An arginine on a helix of bacterial acyl carrier protein marks this binding site, a positive charge among acidic and hydrophobic neighbours. This protein, which carries growing fatty acid chains, is the target, and the binder is an antibody Fv. All structures and outcomes here come from a structural model, so they are plausible predictions that no experiment has checked.

Target sequence: MDRSQIYAKVAAIIANILKINEDTVTLDSSLESLGADSLNRVEFVIELEDAFGIEINDEDAEKLATVGQIVDYIERLVSAKQS

Starting design: VH: QVQLQQSGPRLVRPSQTLSLTCAISGDSITSSDVYWSWIRQSPSRGLEWLGRTSVNKYGSDDYAVSVKSRITVNPDTSRNQFTLQLNSVTPEDTALYYCARIFDNFFTGTDYIDYWGQGTLVTVSS VL: QSALTQPASVSGSPGQSITISCTGTSSDIRLLQLLSWYQQHPDKAPKVLLYEATKRPSGVSSRFSGSKSGNTASLTISGLQAEDQADYHCSSLDREEGQVFGGGTKLTVL

The predicted pose of the binder on its target:
Amino acid sequence: MDRSQIYAKVAAIIANILKINEDTVTLDSSLESLGADSLNRVEFVIELEDAFGIEINDEDAEKLATVGQIVDYIERLVSAKQS
Amino acid sequence: QVQLQQSGPRLVRPSQTLSLTCAISGDSITSSDVYWSWIRQSPSRGLEWLGRTSVNKYGSDDYAVSVKSRITVNPDTSRNQFTLQLNSVTPEDTALYYCARIFDNFFTGTDYIDYWGQGTLVTVSS
Amino acid sequence: QSALTQPASVSGSPGQSITISCTGTSSDIRLLQLLSWYQQHPDKAPKVLLYEATKRPSGVSSRFSGSKSGNTASLTISGLQAEDQADYHCSSLDREEGQVFGGGTKLTVL
Repeated sequence: MDRSQIYAKVAAIIANILKINEDTVTLDSSLESLGADSLNRVEFVIELEDAFGIEINDEDAEKLATVGQIVDYIERLVSAKQS
Repeated sequence: QVQLQQSGPRLVRPSQTLSLTCAISGDSITSSDVYWSWIRQSPSRGLEWLGRTSVNKYGSDDYAVSVKSRITVNPDTSRNQFTLQLNSVTPEDTALYYCARIFDNFFTGTDYIDYWGQGTLVTVSS
Repeated sequence: QSALTQPASVSGSPGQSITISCTGTSSDIRLLQLLSWYQQHPDKAPKVLLYEATKRPSGVSSRFSGSKSGNTASLTISGLQAEDQADYHCSSLDREEGQVFGGGTKLTVL
């Protein structure tokens, strides 16, 4: 799965959870600036884990501020799983 | 030390607007990772969250369905305080009202009420 | 009806351990992940005891502990003391209702 496919899935998940237009999501977007709260964070982590078959620990999740950081993180985890 | 000090009337007539103020000391209303909230308590309904606001979070106002049509929670950054306005009150709105600070850290997925005001018993009666 | 159900009352003797349950009306995992517990003495505002079902804020005694299993979160108070006599409330976040509270549990220390 390449980076653009990961981004498309992440953007779709964000838009669905926050009830916003997918077009407003960019790599520089912060979930907090898009209006996400702690409930949305919990929902988002669950959806990412399900969509990519990964496990996101709390320490790593705390460091993911932007969509781009989330995509980079998922790309690393998906790649490591296939190694 | 964070303290929340409430003020406002204790008696309001039916159909009028209930207005309460919560003054913040030891913190700023613009602090990140917080919501400013109103909660009420009555013998028949227990604790009931009414609504919240934040200065720093876009689209951050949220209100309980039961009062959504009648409620406003307004921050006042110049006075470091926030207010509750509840329109068209009835005797069912008689309760002990608390203001509260909700700590909500998006990055850790943490949410809880860490500070409460002293409470204001409001009676709605003719 | 509240999305969170608590027993109306529990009792125990000094030195005992007691447990207060808080059960969600659905299997929504978010209710337990964001669940918090509050202690309220008469004529006073509540104060937080636990958040995320099991975590203690700084300054809260280790006599208060939390657990979760299925749709039920539990608050356990060990080494029960007279000052533990209070009302105990669970709370969580619901997608549609916002912040929700259980009905509260009155703890009597005999």

Binder residues carry H: for the heavy chain or L: for the light chain, and target residues have no prefix. Numbering is sequential along each chain, with no antibody scheme.

At the start, that arginine, Arg41, forms a hydrogen bond with the backbone of CDR-H3, the third heavy-chain binding loop. H:Arg52 pairs with Asp37 and L:Arg95 with Glu43, while light-chain leucines cover Leu39 and Val42. Each step is made from, and compared with, the best design so far, called the reference.

## Step 1: H:Thr110

Problem: What does changing H:threonine 110 to leucine do in CDR-H3?

Solution: It is expected to hurt, and threonine stays. Threonine only grazes Ser38, yet the leucine variant cannot be placed confidently on the target. So slight a contact does not explain the loss.

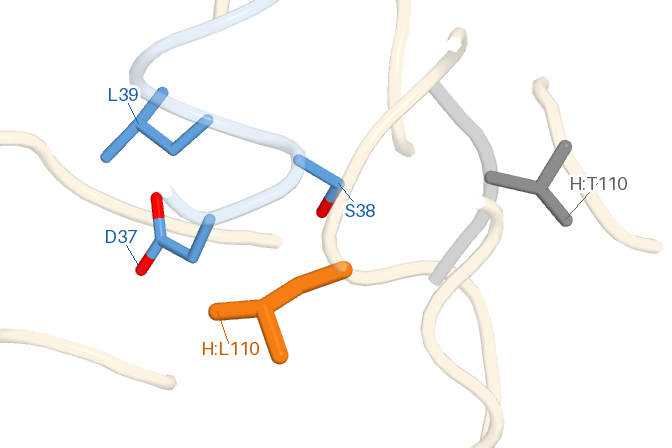
H:threonine 110 to leucine, overlaid on the reference pose near Asp37, Ser38 and Leu39, with the old side chain gray, the new one orange and target residues blue. Dashes in these pictures mark polar contacts in a single prediction; the discussion ignores those that don't recur across predictions.

## Step 2: L:Arg30

Problem: How does L:arginine 30 to isoleucine fare in CDR-L1?

Solution: It is predicted to be harmless but no improvement, so the reference stands. Arginine brushes Val42, whereas isoleucine lies against Leu39, Val42, Glu43 and Ile46. More hydrophobic contact does not automatically make a better design.

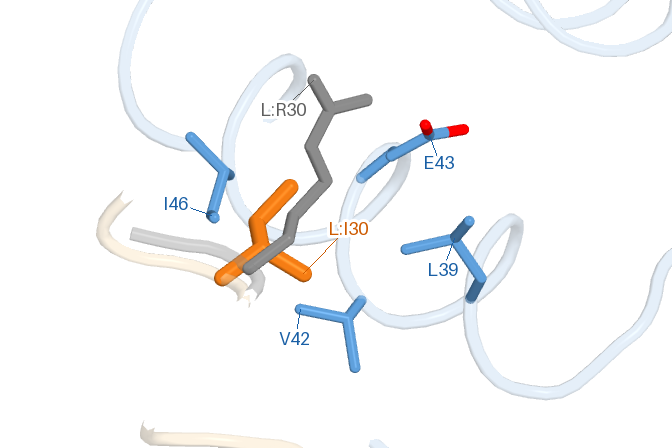
L:arginine 30 to isoleucine beside Leu39, Val42, Glu43 and Ile46.

## Step 3: H:Asp104

Problem: What follows from H:aspartate 104 to arginine in CDR-H3?

Solution: The variant ranks lower and is set aside. Aspartate rests on Ser38 and hydrogen-bonds to its backbone and side chain. Arginine gives no reliable pose, probably because a long hydrogen-bond donor cannot stand in for a short acceptor.

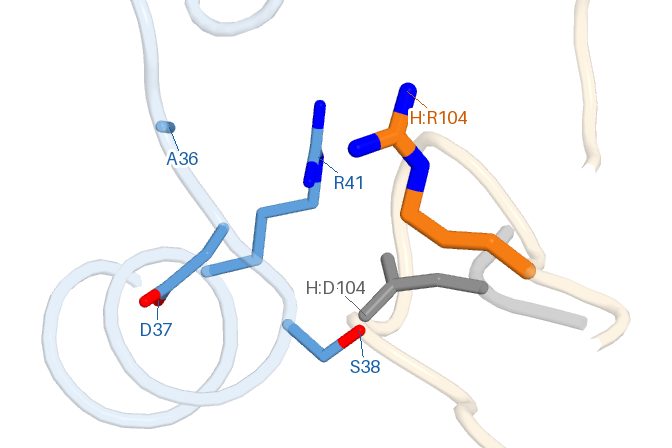
H:aspartate 104 to arginine near Ala36, Asp37, Ser38 and Arg41.

## Step 4: H:Gly109

Problem: What is the effect of H:glycine 109 to histidine in CDR-H3?

Solution: It is predicted to be harmful, and glycine remains. Glycine lightly touches Ser38, Arg41 and Val42. With histidine the placement becomes uncertain, suggesting that a rigid ring fits poorly so close to the helix.

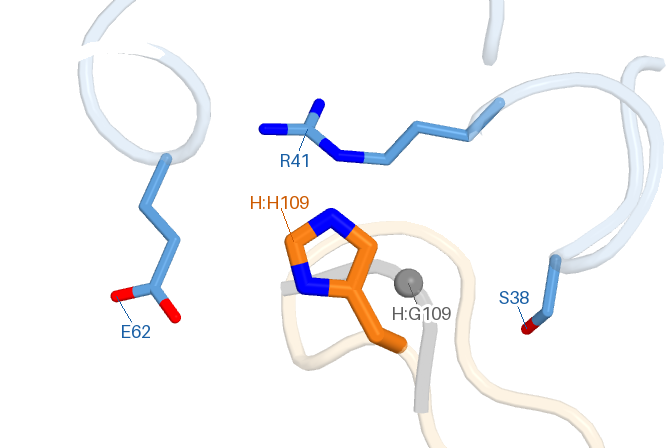
H:glycine 109 to histidine near Ser38, Arg41 and Glu62.

## Step 5: H:Gly109

Problem: What about H:glycine 109 to alanine?

Solution: This variant is predicted to bind far better and becomes the reference. Glycine's glancing contacts give way to packing against Arg41. The methyl group plausibly fills a small gap, and it may also make the loop less flexible.

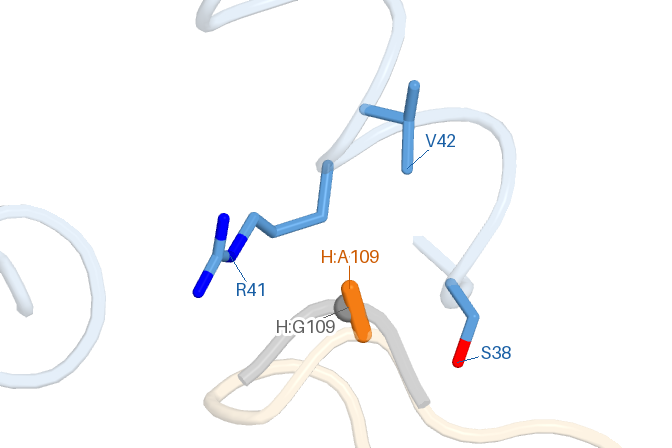
H:glycine 109 to alanine beside Ser38, Arg41 and Val42.

## Step 6: L:Leu34

Problem: How does the design respond to L:leucine 34 to aspartate in CDR-L1?

Solution: It ranks far lower, so leucine is kept. Leucine sits against Ser38, Leu39 and Val42, while aspartate scarcely reaches Leu39 and Val42. This largely hydrophobic patch probably offers a charged group nothing in return for the water it must shed.

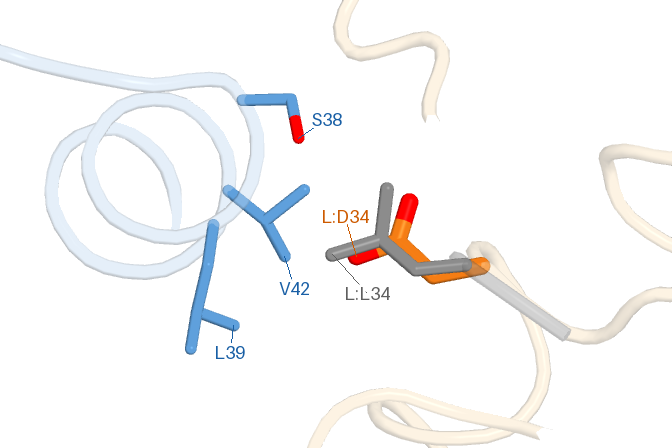
L:leucine 34 to aspartate facing Ser38, Leu39 and Val42.

## Step 7: H:Phe107

Problem: What comes of H:phenylalanine 107 to leucine in CDR-H3?

Solution: The replacement is expected to help and is carried forward. The backbone hydrogen bond to Arg41 and the contact with Ala65 persist, but the side chain trades Glu32 for Glu62. Leucine may suit the space beside Glu62 better than a flat ring does.

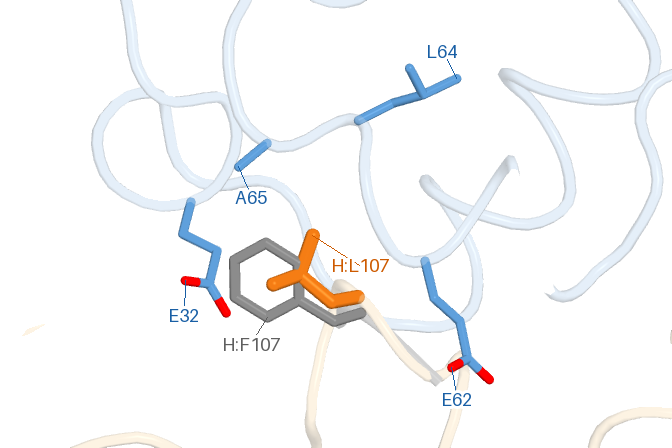
H:phenylalanine 107 to leucine among Glu32, Glu62, Leu64 and Ala65.

## Step 8: H:Asp33, H:Arg52 and H:Asp104

Problem: What happens when H:aspartate 33 to lysine, H:arginine 52 to leucine and H:aspartate 104 to glutamate come together?

Solution: The variant is predicted to bind far worse and is dropped. In the reference, H:Asp33 and H:Asp104 lie near the like charges of Glu32 and Asp37, respectively. However, H:Asp104 also bonds to Ser38, and H:Arg52 makes a salt bridge with Asp37. The variant has no dependable pose. Leucine cannot make that bridge and glutamate may overshoot Ser38, but the blame cannot be apportioned.

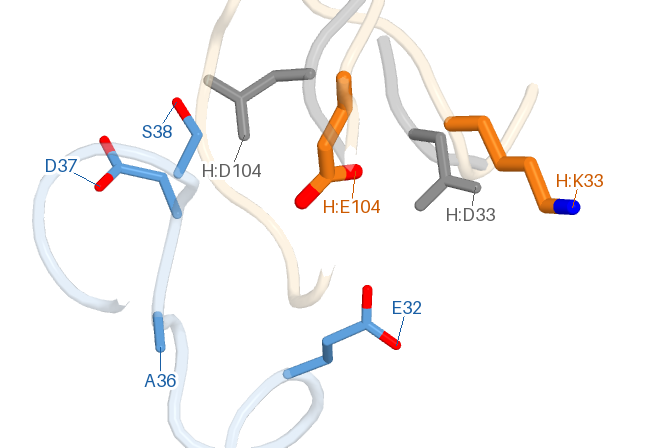
H:aspartate 104 to glutamate and H:aspartate 33 to lysine, overlaid on the reference pose near Glu32, Ala36, Asp37 and Ser38.

## Step 9: H:Tyr35, H:Leu107 and H:Ala109

Problem: How do H:tyrosine 35 to phenylalanine, H:leucine 107 to aspartate and H:alanine 109 to lysine fare jointly?

Solution: The combination ranks far lower, and none is kept. H:Phe35 still leans on Asp37. H:Lys109 retains the Arg41 contact and adds a salt bridge to Asp58, while L:Arg95 gains one to Glu47. H:Asp107 keeps its backbone bond to Arg41 but leaves Glu62 and Ala65 and lies near the negative Glu32. Lost packing and repulsion may outweigh the new bridges, though no replacement is tested alone.

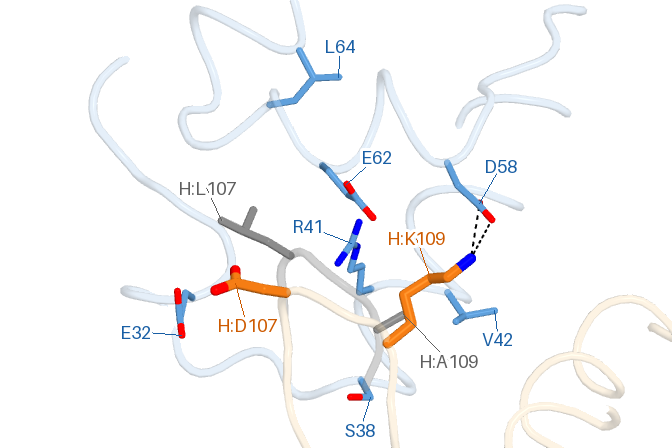
H:leucine 107 to aspartate and H:alanine 109 to lysine, with neighbours including Glu32, Arg41, Asp58 and Glu62.

## Step 10: H:Thr108

Problem: What does H:threonine 108 to isoleucine do in CDR-H3?

Solution: It is expected to hurt greatly, so threonine stays. Threonine rests against Glu62, and the isoleucine variant finds no convincing position on the target. A larger, wholly nonpolar side chain may be a poor neighbour for that carboxylate.

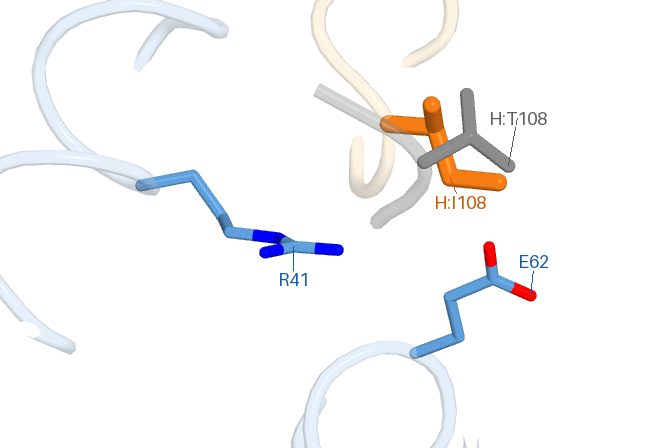
H:threonine 108 to isoleucine, overlaid on the reference pose near Arg41 and Glu62.

## Step 11: H:Leu107

Problem: Where does H:leucine 107 to tryptophan rank?

Solution: It ranks far lower, leaving the reference unchanged. Tryptophan keeps the Ala65 contact and the backbone bond to Arg41, and it both touches and hydrogen-bonds to Glu32, but it loses Glu62. Phenylalanine leans the same way, which suggests that aromatic rings miss the fit leucine achieves.

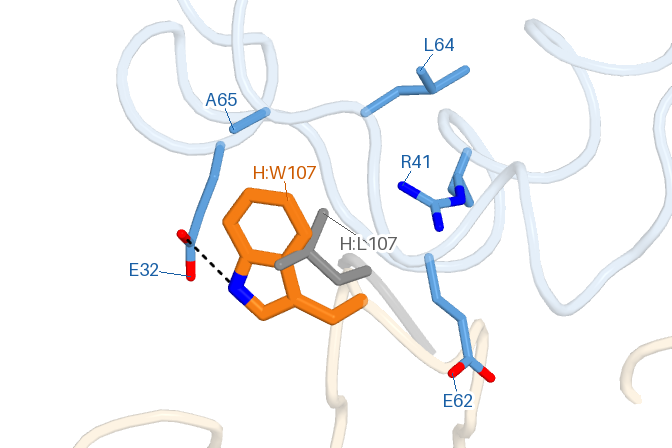
H:leucine 107 to tryptophan among Glu32, Arg41, Glu62, Leu64 and Ala65.

## Step 12: H:Tyr35

Problem: What is the result of H:tyrosine 35 to leucine in CDR-H1?

Solution: It is predicted to be very harmful, and tyrosine is retained. The ring lies against Asp37, whereas leucine makes no lasting target contact. H:Asp104 also moves away from Asp37 and stops packing against Ser38, so the ring may help position that part of CDR-H3.

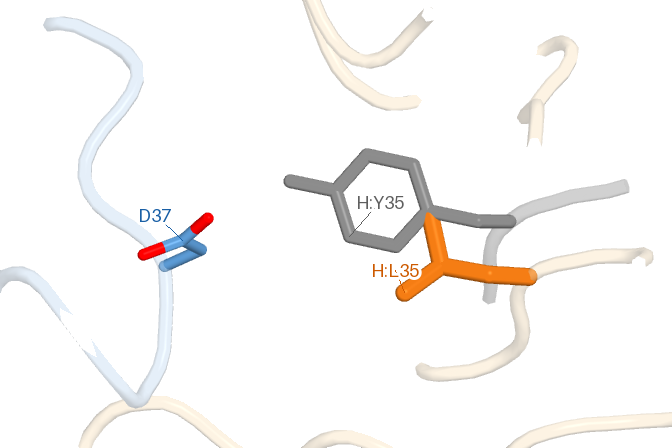
H:tyrosine 35 to leucine beside Asp37.

## Step 13: H:Asp33, H:Lys57 and H:Phe106

Problem: What happens with H:aspartate 33 to proline, H:lysine 57 to arginine and H:phenylalanine 106 to tyrosine combined?

Solution: The variant is predicted to bind better, and all three enter the reference. H:Pro33 removes a negative charge near Glu32, which it only skims. In CDR-H2, where lysine merely brushes Ala36, H:Arg57 lies against Glu32 and forms a salt bridge with it. H:Tyr106 keeps Leu31, Ala36 and Arg41, gives up Glu32 and Asp37, and makes a backbone hydrogen bond to Arg41. Better charge matching at Glu32 is a plausible cause, but this step isolates no single replacement.

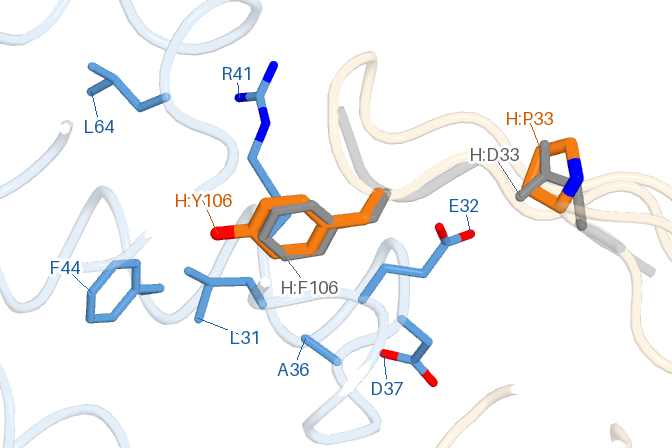
H:phenylalanine 106 to tyrosine and H:aspartate 33 to proline, with neighbours including Leu31, Glu32, Ala36 and Arg41.

## Step 14: H:Leu107

Problem: How does H:leucine 107 to isoleucine compare?

Solution: It is expected to hurt, so leucine remains. Both isomers touch Glu62 and Ala65 and bond to Arg41 through the backbone, but with isoleucine the adjacent H:Thr108 loses Glu62. Branching closer to the backbone may nudge the loop out of place.

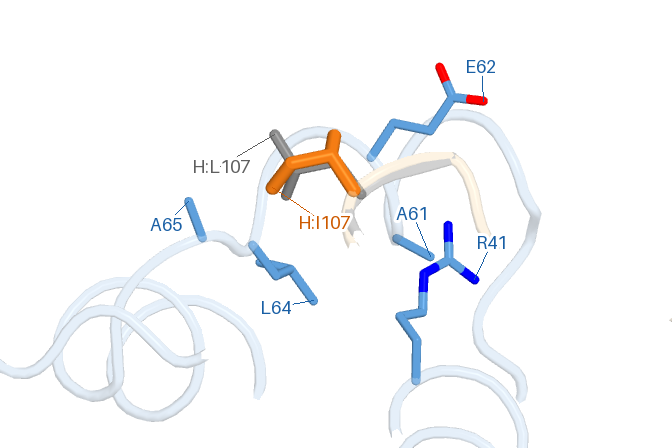
H:leucine 107 to isoleucine near Arg41, Ala61, Glu62, Leu64 and Ala65.

## Step 15: H:Pro33

Problem: What follows from H:proline 33 to aspartate, restoring the starting residue in CDR-H1?

Solution: The variant ranks about the same, and proline stays. The like charge near Glu32 returns, H:Arg57 no longer packs against Glu32, and H:Asp104 loses its packing with Asp37. Since this costs little, the gain in step 13 probably comes from H:Arg57, H:Tyr106 or both.

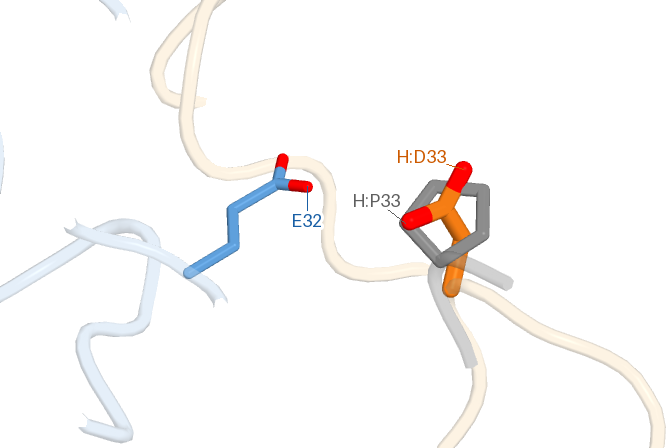
H:proline 33 to aspartate beside Glu32.

## Step 16: H:Tyr106

Problem: What does H:tyrosine 106 to arginine do in CDR-H3?

Solution: The variant is predicted to bind far worse and is not kept. Tyrosine nestles against Leu31, Ala36 and Arg41, whereas arginine yields no trustworthy pose. It probably sacrifices the ring's packing while bringing a positive charge up to Arg41.

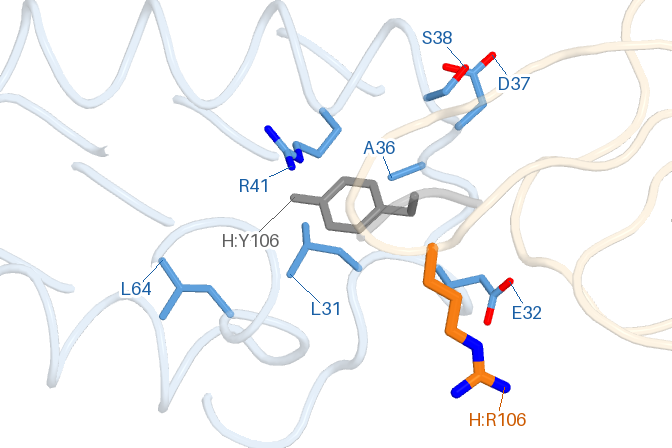
H:tyrosine 106 to arginine, overlaid on the reference pose with neighbours including Leu31, Ala36, Asp37 and Arg41.

## What the target wants

The best design overall comes from step 13 and ranks far higher than the start. It carries the replacements H:Pro33, H:Arg57, H:Tyr106, H:Leu107 and H:Ala109, and its interface is modelled with confidence.

Final design: VH: QVQLQQSGPRLVRPSQTLSLTCAISGDSITSSPVYWSWIRQSPSRGLEWLGRTSVNRYGSDDYAVSVKSRITVNPDTSRNQFTLQLNSVTPEDTALYYCARIFDNYLTATDYIDYWGQGTLVTVSS VL: QSALTQPASVSGSPGQSITISCTGTSSDIRLLQLLSWYQQHPDKAPKVLLYEATKRPSGVSSRFSGSKSGNTASLTISGLQAEDQADYHCSSLDREEGQVFGGGTKLTVL

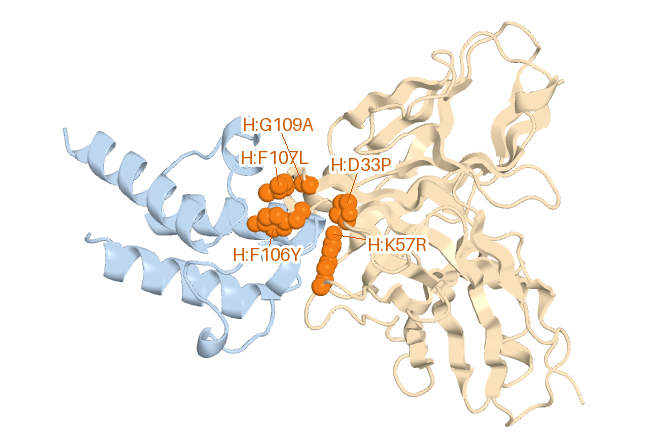
The whole final complex, with the target pale blue, the binder pale orange and side chains that differ from the start as orange spheres.

The predictions favor a CDR-H3 fitted closely around Arg41, with backbone hydrogen bonds to it, an aromatic ring at H:106, leucine at H:107 and a small alanine at H:109. Short polar side chains complete the fit, H:Asp104 at Ser38 and H:Thr108 at Glu62.

Around that loop, they favor a ring at H:35 against Asp37 and a hydrophobic L:Leu34 over Leu39. The best design also meets Asp37, Glu32 and Glu43 with H:Arg52, H:Arg57 and L:Arg95, respectively, although none of these is tested alone. Positions H:33 and L:30 appear more tolerant.

The predictions argue against aromatic rings or isoleucine at H:107, histidine at H:109, arginine at H:104 or H:106, larger hydrophobic residues at H:108 or H:110, and a negative charge at L:34. An added hydrogen bond or salt bridge is unlikely to repay a poorer fit around Arg41.